An isoleucine lies among the many charged side chains of a helical site on the target, an ANTAR domain-containing protein from Acuticoccus. The binder is a nanobody, numbered sequentially along its chain. Every structure and every change in binding described here comes from computation, not experiment.

Target sequence: MADAGPGRAALDRLTGPLENVAALLCFVAGDGWDEARADVIVRLHQVGNRRDVADAIRTAERTVRAEIDAATAIDHLADKLRRRLDGAERACITDMVSKVAYAGSNSSTRASRAVARLLKG

Starting nanobody: QVQLVESGGGLVQAGGSLRLSCAASGRYFSYLNVAWFRQAPGKEREFVAAVEDDDDTHYADSVKGRFTISRDNAKNTVFLQMNSLKPEDTAVYYCAATLLDPDSYSEEEFDYWGQGTQVTVSS

At the outset, the nanobody's Tyr28, Tyr31, Leu99 and Leu100 cover a patch that includes the target's Ala38, Ile41, Val42 and Ile57, while several of its aspartates pair with target arginines. Each variant is compared with the parent sequence, meaning the best design so far.

## Variant 1: position 101

Asp101 in CDR3 packs against the target's Arg50, forms a salt bridge with it, and hydrogen-bonds through its backbone to Arg58. What does D101Y do?

Result: Predicted affinity is much higher, and this becomes the parent sequence. Tyr101 keeps the backbone bond and lies against both Arg50 and Arg51, while the binder's Glu52 gains a salt bridge to Arg50. An aromatic ring probably suits the broad surfaces of these arginines, leaving their charge to nearby acids.

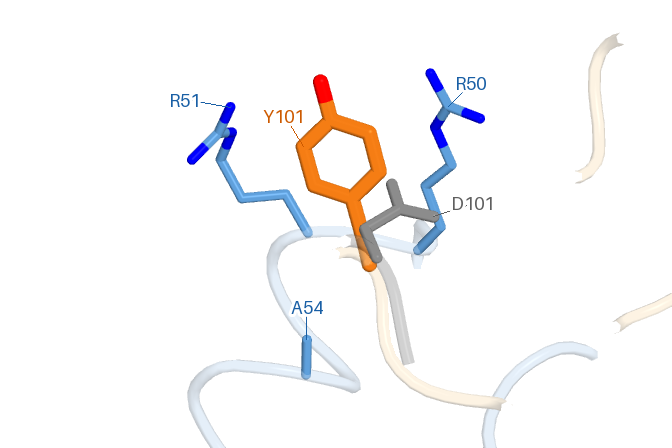
D101Y beside the target's Arg50, Arg51 and Ala54, with the old side chain gray, the new one orange and target residues blue. Here and below, any dashes link polar atoms that lie close in one sampled model; the discussion ignores those that don't recur across predictions.

## Variant 2: positions 27 and 31

In CDR1, Arg27 forms a salt bridge with the target's Asp39, and Tyr31 rests on Val42. How does R27T/Y31V fare?

Result: It scores far below the parent. Thr27 has no stable contact, Val31 only grazes Val42, and the binder's Tyr28 stops packing on Asp39. Lost charge and lost bulk may both matter.

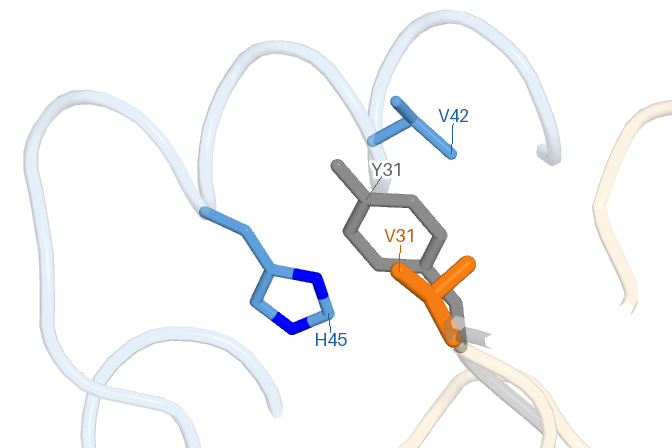
Y31V with the target's Val42 and His45.

## Variant 3: position 100

Leu100 in CDR3 sits against the target's Ile41, Ala54 and Ile57. What follows from L100N?

Result: Predicted affinity is far lower, and the nanobody has no reliable placement. Asparagine is close to leucine in size, but its amide would probably find few hydrogen-bond partners on this nonpolar patch.

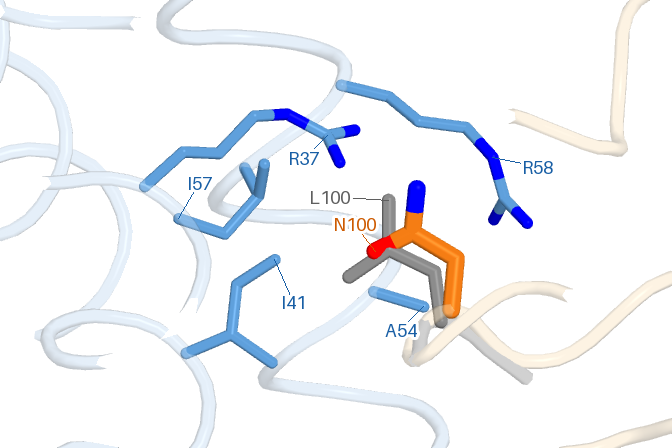
L100N overlaid on the parent's pose, with the target's Arg37, Ile41, Ala54, Ile57 and Arg58.

## Variant 4: positions 54 and 112

The binder's Asp54, in CDR2, packs and forms a salt bridge with the target's Arg50, while Tyr112 in CDR3 just brushes Ala38. What is the effect of D54E/Y112N?

Result: Predicted affinity is about level, and the parent stays. Glu54 preserves both interactions, and Asn112 gives up only a marginal contact, which may explain the tolerance.

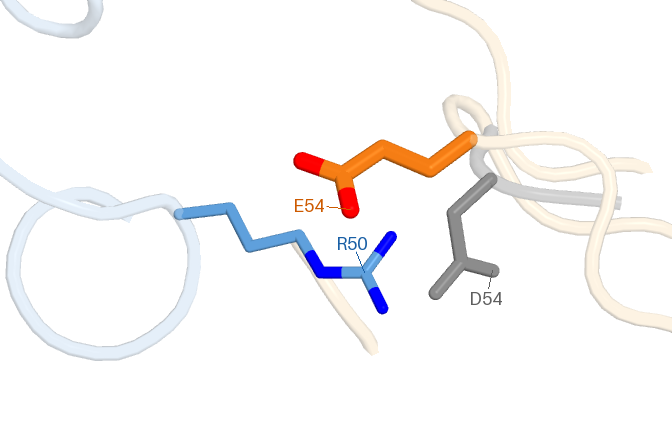
D54E with the target's Arg50.

## Variant 5: positions 31, 101 and 111

Tyr31 touches the target's Val42, Tyr101 lies on Arg50 and Arg51, and Asp111 in CDR3 pairs with Arg37. How does Y31H/Y101H/D111L compare?

Result: The variant scores below the parent. His31 adds packing and a hydrogen bond to the target's His45, and His101 keeps the tyrosine's contacts. However, Leu111 hardly reaches Arg37, and the binder's Glu52 and Asp54 lose their salt bridges to Arg50. The lost charge pairs may outweigh the gain.

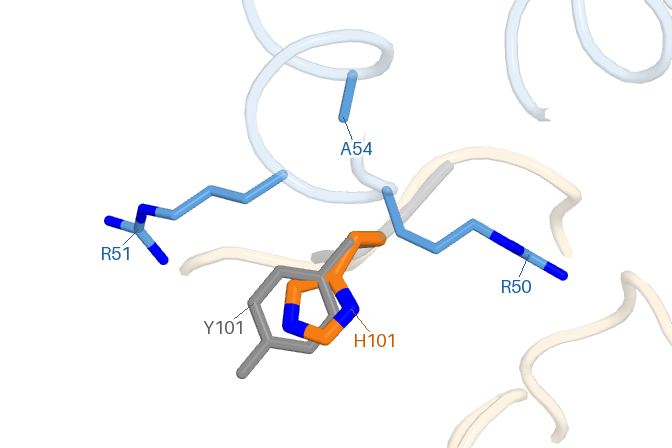
Y101H with the target's Arg50, Arg51 and Ala54.

## Variant 6: positions 28, 101 and 112

Tyr28 in CDR1 covers the target's Ala38, Asp39 and Val42 and hydrogen-bonds to Asp39. Tyr101 meets Arg50 and Arg51, and Tyr112 skims Ala38. What happens with Y28N/Y101A/Y112T?

Result: Predicted affinity is lower. Asn28 retains only Val42, Ala101 no longer packs on Arg50, and Thr112 makes no lasting contact. New polar contacts to Arg50 and Arg51 appear elsewhere, but apparently cannot replace the ring surfaces and a lost salt bridge from the binder's Asp103 to Arg58.

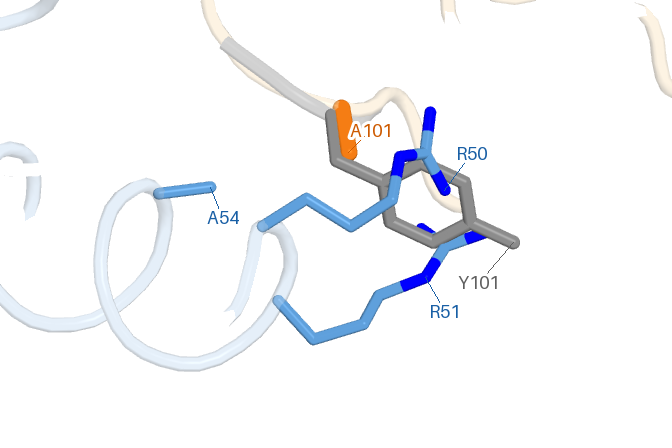
Y101A with the target's Arg50, Arg51 and Ala54.

## Variant 7: positions 100, 101 and 103

Leu100 occupies the nonpolar patch, and Tyr101 lies on the target's Arg50 and Arg51. Asp103 pairs with Arg51 and Arg58, though it sits near the like-charged Asp55. Where does L100T/Y101F/D103S land?

Result: It scores far below the parent, with no dependable pose. A smaller, more polar residue at 100 is a plausible cause, given L100N, but the three substitutions cannot be separated.

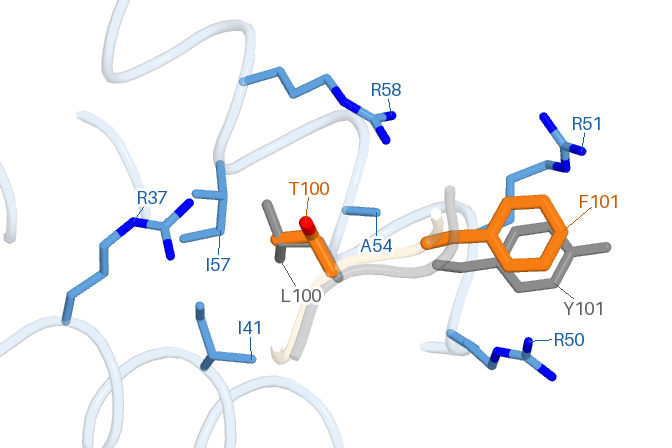
L100T and Y101F with the target's Arg37, Ile41, Arg50, Arg51, Ala54, Ile57 and Arg58.

## Variant 8: positions 33 and 99

Asn33 in CDR1 has no consistent target contact, and Leu99 in CDR3 packs on the target's Ala38 and Ile41. What comes of N33H/L99Y?

Result: Predicted affinity is higher, and both substitutions enter the parent sequence. Tyr99 meets the same two residues, and His33 lightly touches Arg50. The ring at 99 may cover the helix more fully, but the contacts change little and neither substitution is tested alone.

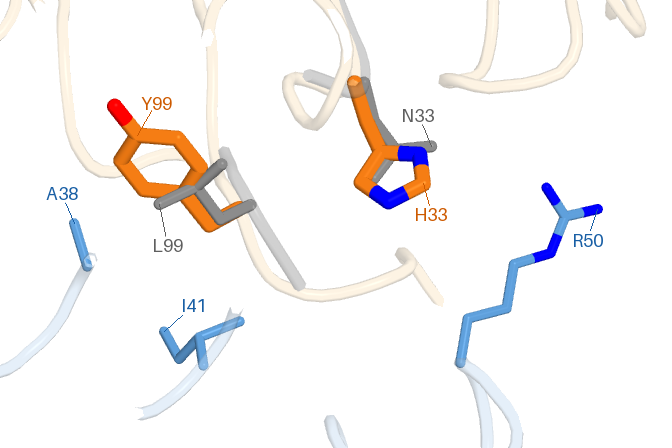
L99Y and N33H with the target's Ala38, Ile41 and Arg50.

## Variant 9: position 101

Tyr101 rests on the target's Arg50 and Arg51, with its backbone bonded to Arg58. How does Y101E fare?

Result: It scores below the parent, even though Glu101 forms salt bridges with both Arg50 and Arg51. Packing on Arg51 is lost, as is the salt bridge from the binder's Glu109 to Arg58. As with aspartate, an opposite charge seems worth less here than the tyrosine ring.

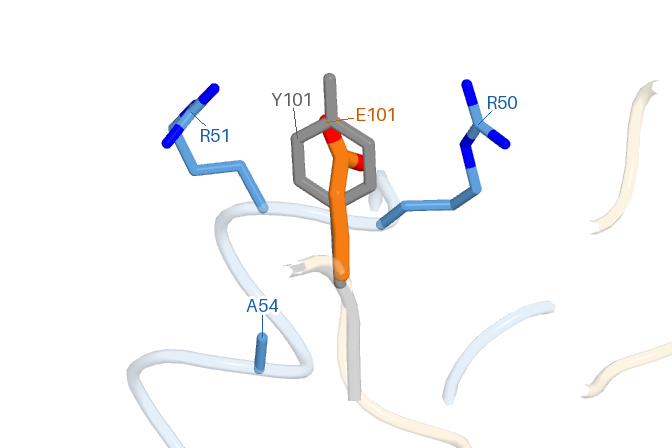
Y101E with the target's Arg50, Arg51 and Ala54.

## Variant 10: positions 27, 109 and 111

The binder's Arg27, Glu109 and Asp111 form salt bridges with the target's Asp39, Arg58 and Arg37, respectively. What does R27N/E109D/D111Y do?

Result: Predicted affinity is much lower, and the binding pose becomes uncertain. Removing two charges and shortening a third side chain probably disrupts several pairings at once.

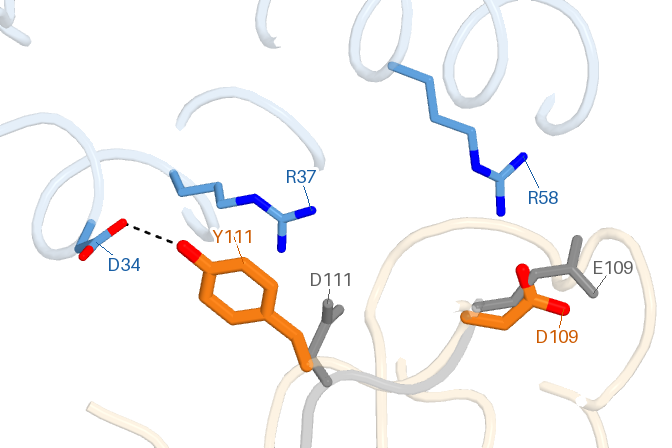
D111Y and E109D with the target's Asp34, Arg37 and Arg58.

## Variant 11: positions 31, 33 and 99

Tyr31 now packs on the target's Val42 and His45, His33 grazes Arg50, and Tyr99 covers Ala38 and Ile41. How does Y31W/H33F/Y99M compare?

Result: The variant scores far below the parent. Trp31 and Met99 keep the same partners, Phe33 packs on Arg50, and the binder's Asp54 loses its salt bridge to that arginine. These modest changes do not explain so large a drop.

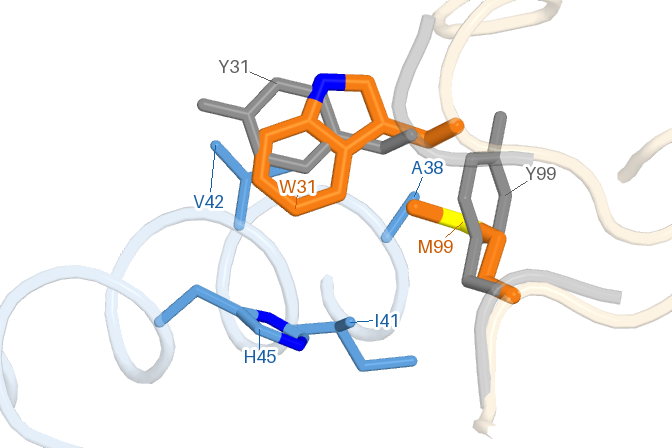
Y99M and Y31W with the target's Ala38, Ile41, Val42 and His45.

## Variant 12: positions 27, 33 and 52

Arg27 pairs with the target's Asp39, while His33 and the CDR2 residue Glu52 make only glancing contact with Arg50. What is the effect of R27K/H33Y/E52W?

Result: Predicted affinity is higher, and all three substitutions join the parent sequence. Lys27 keeps the salt bridge, Tyr33 still only brushes Arg50, and Trp52 has no persistent target contact. The binder's Asp56 replaces its Asp54 as the partner of Arg50. CDR2 may have shifted, but the contacts offer no clear reason for the gain.

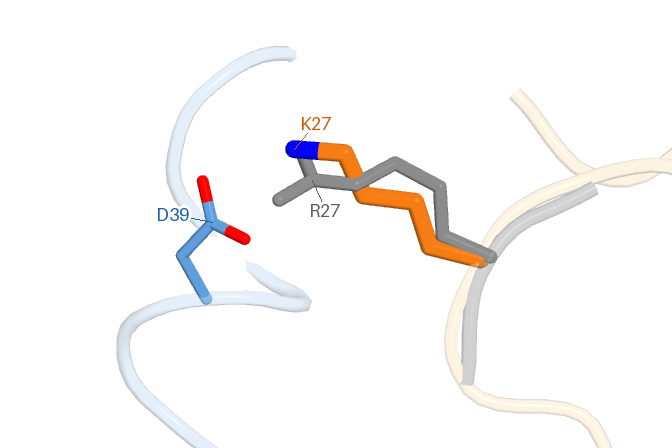
R27K with the target's Asp39.

## Variant 13: position 27

Lys27 forms a salt bridge with the target's Asp39. What follows from K27N?

Result: It scores below the parent, and Asn27 makes no stable contact. This single substitution suggests that a long, positive side chain is useful here, consistent with the earlier variants carrying threonine or asparagine.

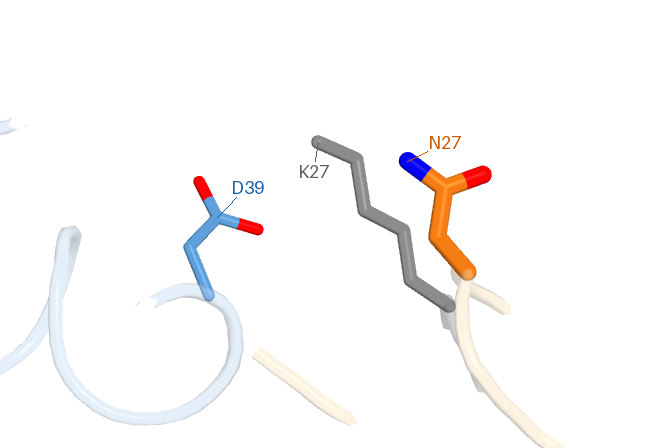
K27N with the target's Asp39.

## Variant 14: positions 28, 99 and 103

Tyr28 spans the target's Ala38, Asp39 and Val42, Tyr99 lies on Ala38 and Ile41, and Asp103 pairs with Arg51 and Arg58. Where does Y28S/Y99F/D103I land?

Result: Predicted affinity is far lower. Phe99 extends its packing to Val42, but Ser28 keeps only Val42 and loses the hydrogen bond to Asp39. Ile103 leans on Arg58 without either salt bridge. The losses at 28 and 103 are the likelier causes.

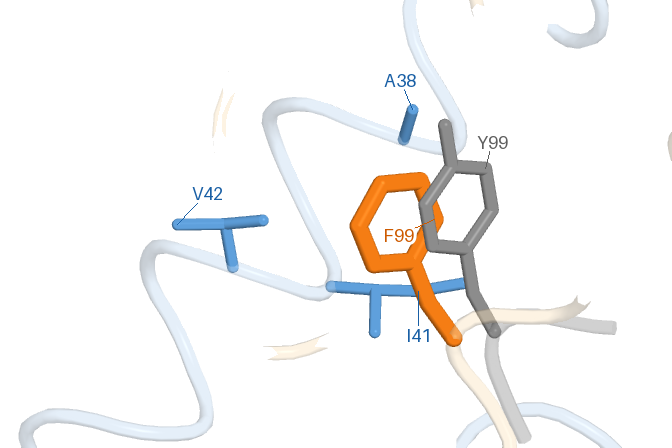
Y99F with the target's Ala38, Ile41 and Val42.

## Variant 15: position 100

Leu100 packs against the target's Ile41, Ala54, Ile57 and Arg58. What happens with L100F?

Result: The variant scores far below the parent and cannot be placed with confidence. Phenylalanine is nonpolar too, so shape probably matters as well as chemistry: a rigid ring may not fit where branched leucine does.

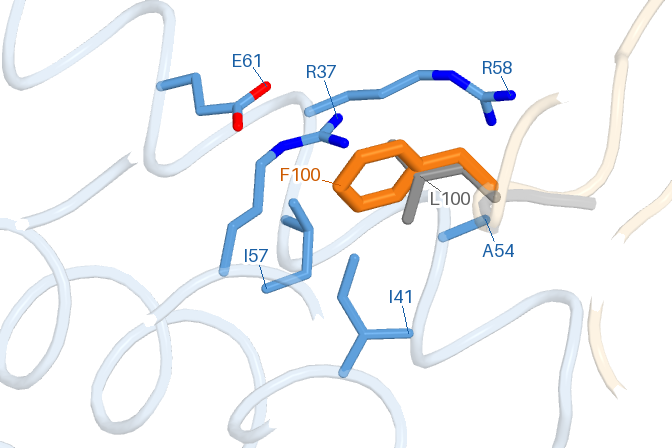
L100F overlaid on the parent's pose, with the target's Arg37, Ile41, Ala54, Ile57, Arg58 and Glu61.

## Variant 16: position 101

Tyr101 packs on the target's Arg50 and Arg51 and bonds to Arg58 through its backbone. How does Y101W fare?

Result: Predicted affinity is lower, although Trp101 keeps all these contacts. They leave the difference unexplained, but tyrosine's size or hydroxyl may suit the spot better.

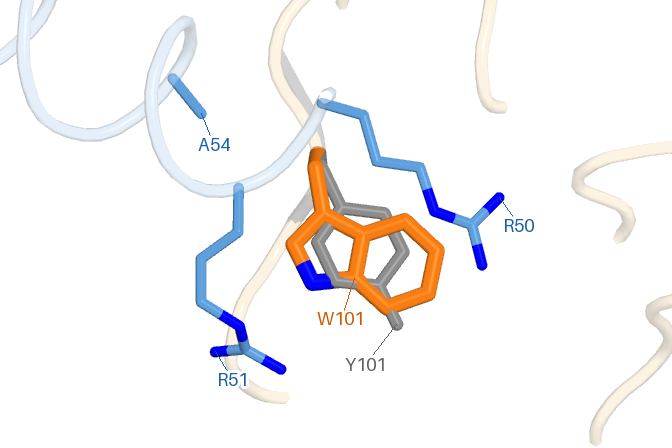
Y101W with the target's Arg50, Arg51 and Ala54.

## The final design

Variant 12 is the best overall. It differs from the start by R27K/N33Y/E52W/L99Y/D101Y, with much higher predicted affinity and a confidently modelled interface.

Final nanobody: QVQLVESGGGLVQAGGSLRLSCAASGKYFSYLYVAWFRQAPGKEREFVAAVWDDDDTHYADSVKGRFTISRDNAKNTVFLQMNSLKPEDTAVYYCAATYLYPDSYSEEEFDYWGQGTQVTVSS

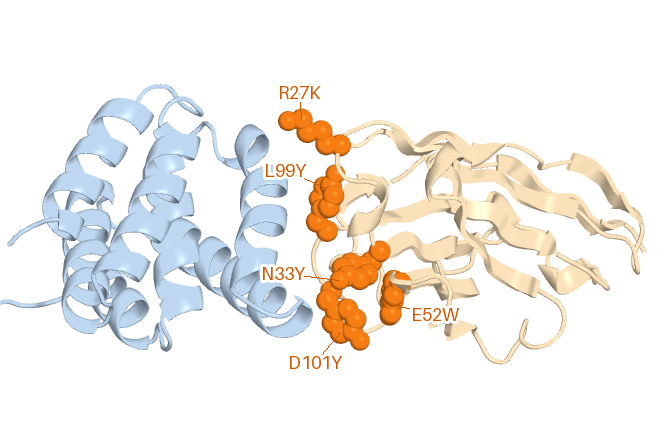
The final complex, with the target pale blue, the binder pale orange and side chains that differ from the start as orange spheres.

## What this target wants

The predictions favor a closely fitted nonpolar core surrounded by charge pairs. Single substitutions give the clearest guidance: leucine at binder position 100 against the target's Ile41, Ala54 and Ile57, tyrosine at 101 across Arg50 and Arg51, and a positive side chain at 27 facing Asp39.

Combined substitutions give less certain support for tyrosines at 28, 31 and 99, covering the helix from the target's Ala38 to His45. They also favor acids at binder positions 103, 109 and 111 for Arg51, Arg58 and Arg37. A CDR2 acid pairs with Arg50 in the best design, though its position varies along the way.

The predictions argue against polar or aromatic residues at 100, acids or tryptophan at 101, shrinking the CDR1 tyrosines, and removing several salt bridges together.